# Reshaping a nanobody against a bacterial four-helix bundle

The starting design is a nanobody of 114 residues, and modeling finds no dependable way for it to sit on its target, a bacterial four-helix bundle protein. Every structure here is computed rather than measured, so each effect on binding is a prediction.

Target sequence: MGARTYEDLEIWQRSHAFVLRMYAITANFPREELFGLSSQLRRAAVSIAANIAEGFVKRSKNEKLRFYNIAHGSLEECRYYLRLALDLKYADTTAETRELAEISRMFDAYQRAIAASRYKSLAGFAIGVASGCWLLASGFRW

Starting nanobody: QVQLVESGGGLVQAEGSLRLSCLVSGDVSDLVNIGWYRQAPGKQREFVARILVLDTIKYADSVRGRFTISKDNSKKTLYLQMGSLQPEDTAVYYCRLIHYREYWGQGTQVTVSS

This is the structural model for those sequences.
Amino acid sequence: MGARTYEDLEIWQRSHAFVLRMYAITANFPREELFGLSSQLRRAAVSIAANIAEGFVKRSKNEKLRFYNIAHGSLEECRYYLRLALDLKYADTTAETRELAEISRMFDAYQRAIAASRYKSLAGFAIGVASGCWLLASGFRW
Amino acid sequence: QVQLVESGGGLVQAEGSLRLSCLVSGDVSDLVNIGWYRQAPGKQREFVARILVLDTIKYADSVRGRFTISKDNSKKTLYLQMGSLQPEDTAVYYCRLIHYREYWGQGTQVTVSS
């Protein structure tokens, strides 16, 4: 069964779960950070999932890769913010940093699959993590 | 496992002085991200002074020049030296620590009479 929406993609599901985790973690940051690190981390985390969703509906390979690259950049921004939170002793972010490493590998696989696509007449598509991912090949239809 | 216990509050005349202490128990070797907050009756809790990472010190404008925050890591104790006390300084004073979680003490009452 093919992906009918970005919510079917494992890469999106894990990124969305990460967003929810960032809201939970940052709620415990010092109040002094409400418009500082808390706000910055939440915005960067949301950008990961949001740009996956936007890229999912794009039809051209180049447009998909553009939004996917923005999402991946936001993931790396979150990696820095988690390291900063750990170093400031706001939270033990070790587990969340490991999850970002997993999601980053999924982005690498996703980018390679899109770049390898040769179909000019395809409807747009997306893929998730190595297993069970969709948007194989021949295209994704609506 | 981390606990904070304040002491040193009491009744004092205007222009008087008090020194508050906050004893930190548990596995905390360097007192950073630790400070004092206060809450007057009917008001919201407000920041007073804190020590950040790299031992950077911050004060609320209302206490700058009158209060001094300090620490003794060997005694695991945070201090607040309060001078030139005024009736407006009357509040419950709380010790707060951020050490991977937020910790609060139970507070100590400071009352400044005219």

Residues are numbered sequentially along each chain, not by an antibody scheme. Each step makes one or more swaps in the nanobody and compares the result with the parent sequence, meaning the best design so far.

## Step 1. V53I

Computationally, the binder carrying V53I binds comparably to the parent sequence. Isoleucine extends this CDR2 side chain by one carbon and rests against target L88, whereas the valine version has no reliable placement. The pairing of two hydrophobic side chains is reasonable, but it brings no clear gain and the swap is not kept.

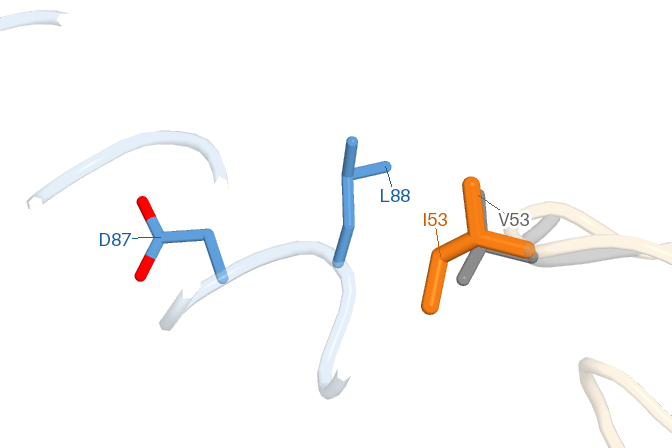
V53I near target D87 and L88, with the old side chain in gray, the new one in orange and the target's residues in blue. Dashes in these pictures mark polar contacts in a single prediction; the text counts only contacts that most of the models share.

## Step 2. I98D

As a variant of the parent sequence, I98D is a weaker predicted binder. Neither version docks convincingly, so no contact explains the loss. Aspartate is costly to bury, which suggests that this CDR3 position prefers a nonpolar side chain. I98 stays.

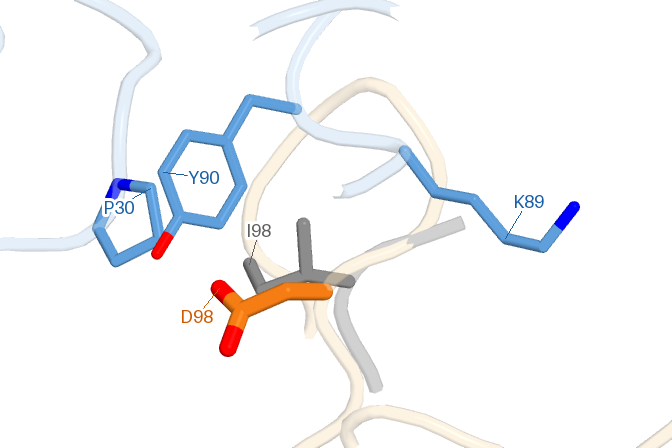
I98D with target P30, K89 and Y90.

## Step 3. R96K+I98T+Y100R

Carrying R96K+I98T+Y100R, the binder is expected to attach less firmly. These CDR3 swaps exchange one basic group for another, make position 98 more polar and replace an aromatic ring with a positive charge. The placement remains uncertain, no single swap can be blamed, and all are dropped.

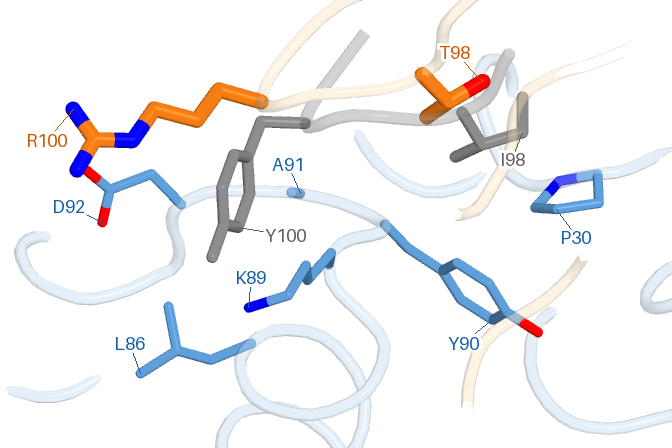
Y100R and I98T with target P30, L86 and K89 through D92.

## Step 4. R50Y+R96K+I98F

Next to the parent sequence, the R50Y+R96K+I98F variant binds worse in the model. Aromatic rings enter CDR2 and CDR3, yet the added hydrophobic surface yields no settled complex. With no trustworthy contacts to explain the result, the parent sequence stands.

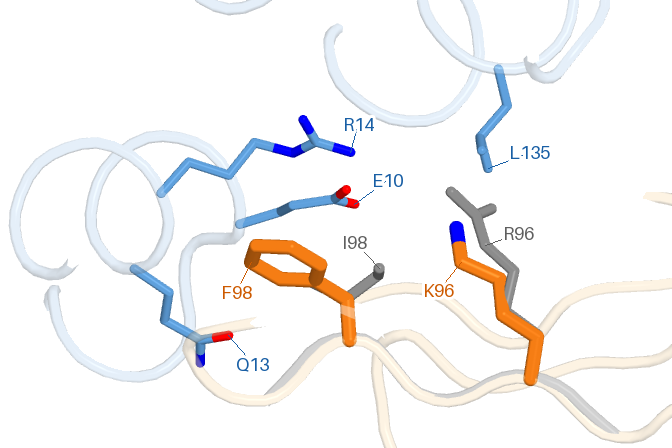
I98F and R96K with target E10, Q13, R14 and L135, the old binder laid onto the new pose.

## Step 5. R50K+Y100S

Once R50K+Y100S is in the sequence, predicted affinity is lower. Lysine preserves the positive charge at binder position 50, while serine removes the ring at 100. Lost packing surface is a possible cause, though neither complex is defined well enough to show it. Both swaps are discarded.

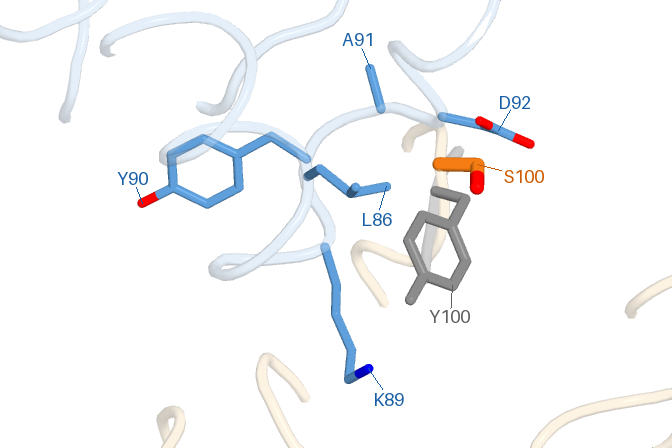
Y100S with target L86 and K89 through D92.

## Step 6. N33V+V53Y+Y100Q

If N33V+V53Y+Y100Q is engineered into this binder, the target is expected to find it a looser partner. CDR1 loses a hydrogen-bonding amide, CDR2 gains a bulky ring and CDR3 loses one. The docking is still unresolved, and the set is abandoned.

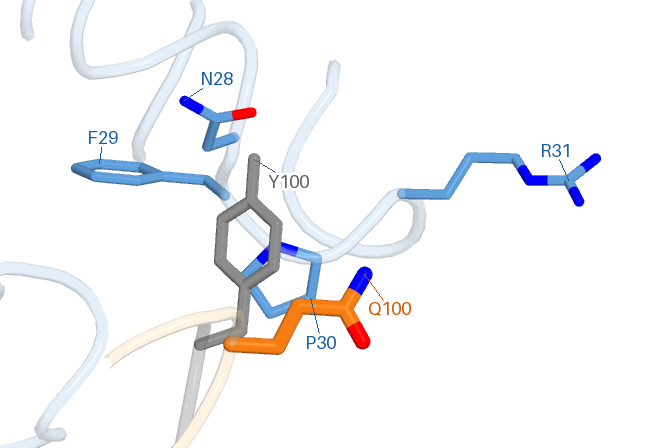
Y100Q with target N28 through R31, the old binder laid onto the new pose.

## Step 7. N33S+V53T+I98P

Computationally, the binder carrying N33S+V53T+I98P compares unfavorably with the parent sequence. Serine shortens binder position 33, threonine makes 53 more polar and proline constrains the CDR3 backbone. Any of these could matter, but no dependable contacts separate them. None is retained.

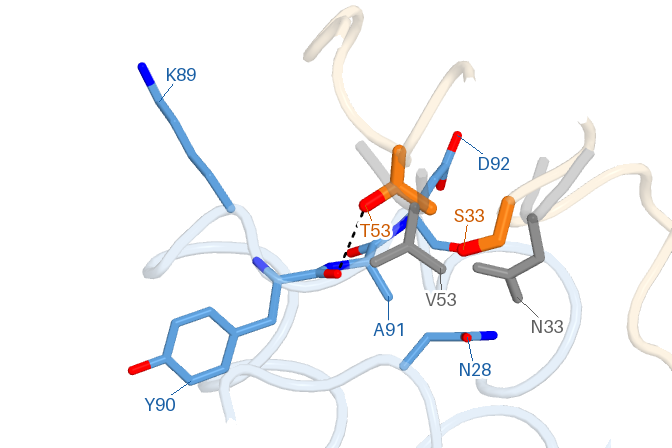
V53T and N33S with target N28 and K89 through D92, the old binder laid onto the new pose.

## Step 8. V32T+I34P+Y100F

As a variant of the parent sequence, V32T+I34P+Y100F is predicted to be about as effective a binder. Its position on the target is again unclear. Unlike the earlier replacements of binder Y100, phenylalanine keeps the ring, which may be why it is tolerated, although the CDR1 swaps cloud that inference. The parent sequence is unchanged.

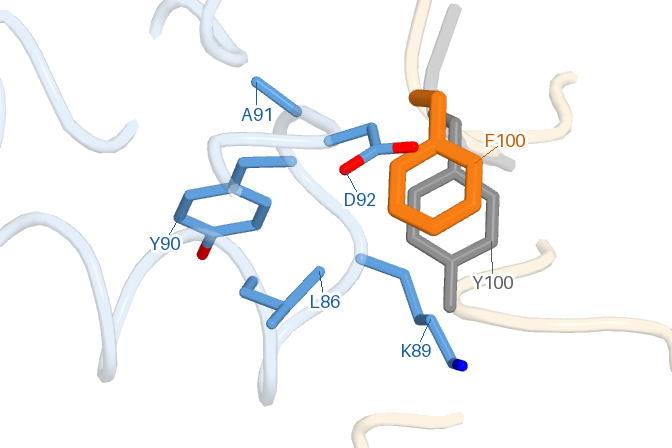
Y100F with target L86 and K89 through D92.

## Step 9. I34M+Y100F

Carrying I34M+Y100F, the binder should attach with about equal firmness, according to the model. Here contacts can be read, as they cannot for the parent sequence. Binder M34 makes no lasting contact, but F100 lies against target K89, A91 and D92 and forms a backbone-to-backbone hydrogen bond with K89. A ring can evidently fit along this target loop without a hydroxyl. Lacking a clear gain, the pair is set aside.

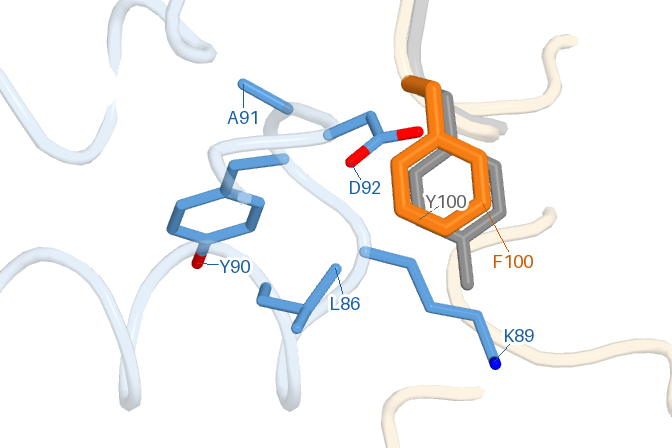
Y100F beside target L86, K89, Y90, A91 and D92.

## Step 10. R50N+K58D+I98L

Next to the parent sequence, the R50N+K58D+I98L variant is predicted to bind better. A defined interface replaces the uncertain one. In CDR2, D58 forms a salt bridge with target R31, a partner that the old lysine would be expected to repel. D58 also presses against the like-charged target E32, which binder N50 only grazes.

In CDR3, L98 nestles against target N28, F29, P30 and Y90, a largely nonpolar patch that may suit the branching of leucine better than that of isoleucine. Charge matching and shape are both plausible causes, and this step cannot separate them. The variant becomes the parent sequence.

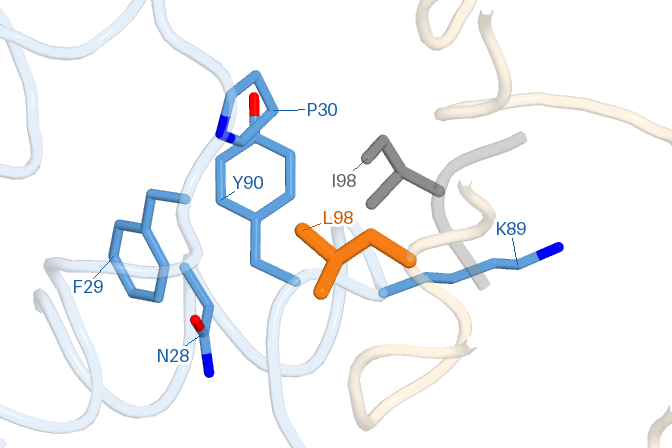
I98L with target N28, F29, P30, K89 and Y90.

## Step 11. S29D

Once S29D is in the sequence, computed affinity is essentially unchanged. Neither serine nor aspartate at this CDR1 position holds a contact with the target, so the new charge apparently has nothing to act on. Serine stays.

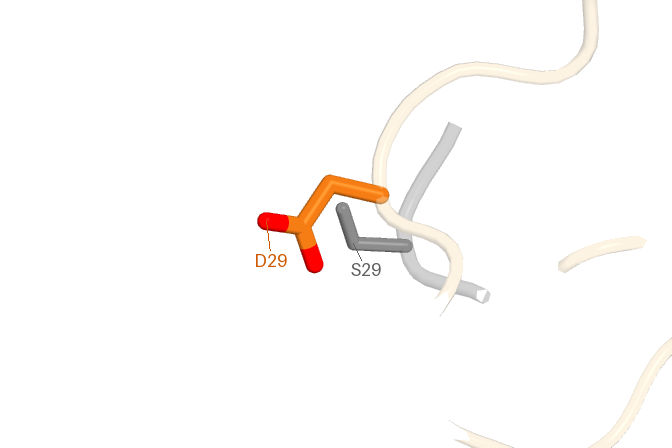
S29D, with no target residue close enough to be drawn.

## Step 12. L98F+Y100V

If L98F+Y100V is engineered into this binder, the target is predicted to find it a far looser partner. In the parent sequence, L98 covers the patch around target P30 and Y90. Binder Y100 lies against target L86, K89, A91 and D92, and its backbone hydrogen-bonds to those of K89 and D92.

After the swaps, no reliable binding arrangement survives. Phenylalanine may crowd the first patch, valine may leave the second underfilled, or both. The pair is rejected.

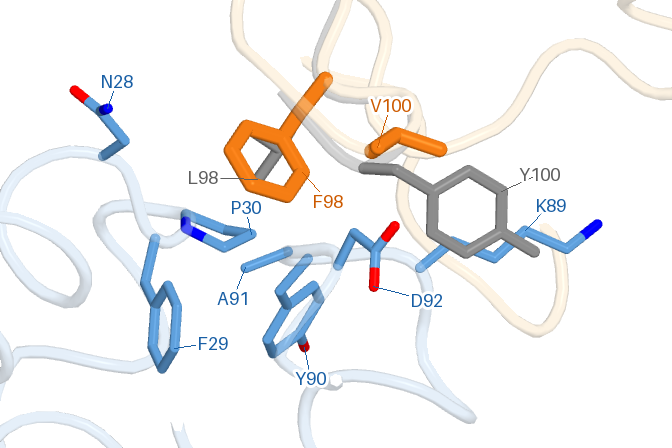
L98F and Y100V with target N28 through P30 and K89 through D92, the variant laid onto the earlier design's pose.

## Step 13. E102P

Computationally, the binder carrying E102P compares favorably with the parent sequence. Glutamate at this CDR3 position merely brushes target N28, whereas proline packs against it. Because the swap is made alone, the gain belongs to it. Closer packing, a stiffer loop and the removal of a charge could each contribute. E102P is carried forward.

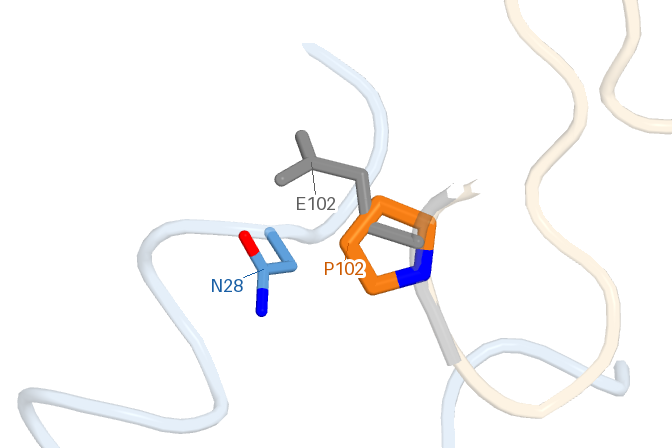
E102P with target N28.

## Step 14. V32T+L52T

As a variant of the parent sequence, V32T+L52T is a stronger predicted binder. Binder position 32 has no persistent target contact before or after. In CDR2, L52 touches target P30 and E32, while the smaller, more polar T52 touches only E32.

Nearby contacts shift too. Binder V53 now packs against target Y90, the backbone of binder Y59 hydrogen-bonds to target R31, and binder D58 no longer presses on target E32. The smaller side chain may let CDR2 settle more comfortably, though an indirect effect of V32T cannot be excluded. Both swaps join the parent sequence.

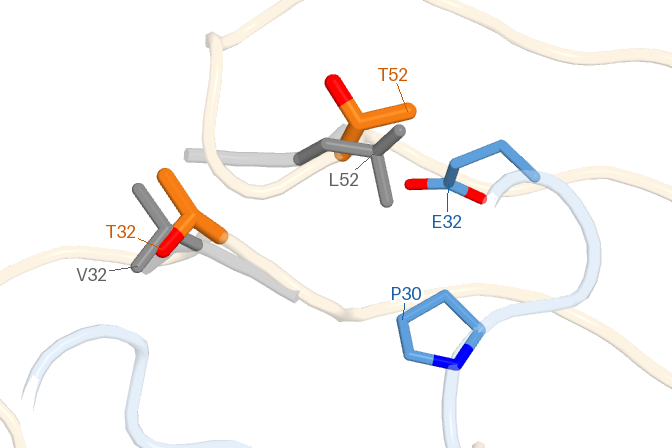
L52T and V32T with target P30 and E32.

## Step 15. N50R+Y100W

Carrying N50R+Y100W, the binder is expected to attach far less firmly. N50 only skims target E32, while Y100 has extensive packing and backbone bonding around target K89 through D92. The variant has no dependable placement at all. Arginine returns a long cation to the neighborhood of target R31, and tryptophan may be too large for the tyrosine's site. Either could be responsible, and neither is kept.

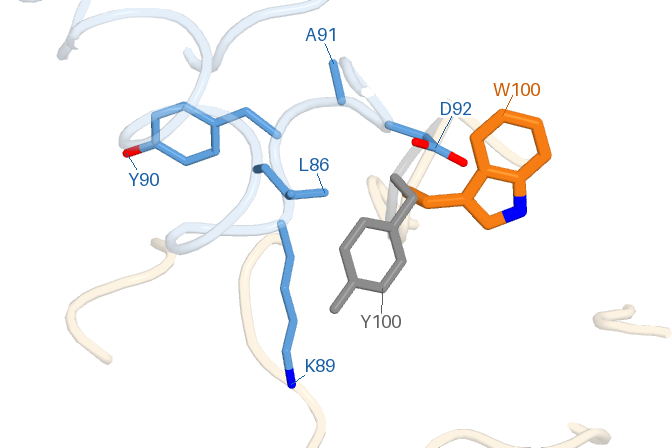
Y100W with target L86 and K89 through D92, the variant laid onto the earlier design's pose.

## Step 16. R96E+L98M

Next to the parent sequence, the R96E+L98M variant binds far worse in the model. Binder R96 donates a hydrogen bond to the backbone of target N28. Glutamate cannot play that role and makes no stable contact. Binder M98 still reaches target N28 and Y90 but gives up the leucine's contacts with F29 and P30.

Binder N33 also loses its packing on target Y90, and the bond from binder Y59 to target R31 disappears. The disturbance thus seems to spread beyond CDR3, though it cannot be assigned to one swap. Both are discarded.

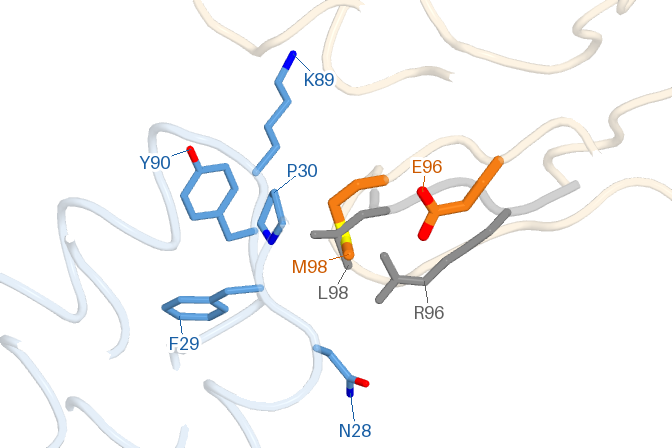
L98M and R96E with target N28, F29, P30, K89 and Y90.

## The resulting design and what the target favors

The best design comes from step 14 and carries V32T+R50N+L52T+K58D+I98L+E102P. It is predicted to bind far better than the starting nanobody, with moderate confidence in the modeled interface.

Final sequence: QVQLVESGGGLVQAEGSLRLSCLVSGDVSDLTNIGWYRQAPGKQREFVANITVLDTIDYADSVRGRFTISKDNSKKTLYLQMGSLQPEDTAVYYCRLLHYRPYWGQGTQVTVSS

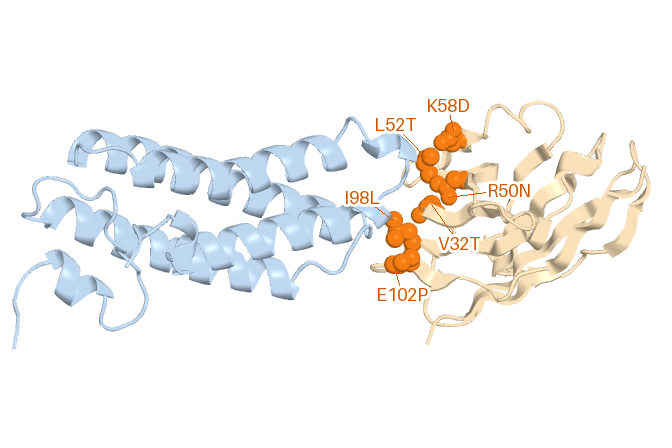
The whole final complex, with the target in pale blue, the binder in pale orange and the side chains that differ from the start as orange spheres.

The predictions favor a binder that bridges two neighboring stretches of the target, N28 through E32 and L86 through D92, each part helix and part loop. CDR3 spans both. It does best with leucine at 98 against target F29, P30 and Y90, and tyrosine at 100 along the loop from target K89 to D92, where phenylalanine may also serve. Arginine at 96 and proline at 102 engage target N28. From CDR1, N33 hydrogen-bonds to the backbone of target L88 and packs on Y90.

In CDR2, the favored combination is an acidic side chain at 58 for target R31, modest polar ones at 50 and 52 beside target E32, and a small hydrophobic one at 53 for target Y90. The binder's Y59 backbone and framework F47 also meet R31. Some like charges remain close, with binder D58 near target E32 and binder R64 near target R31.

The predictions argue most directly against aspartate at binder position 98. They also discourage other replacements for L98, nonaromatic or oversized residues at 100, the loss of R96 and a return to arginine at 50, although those warnings all rest on swaps made in combination.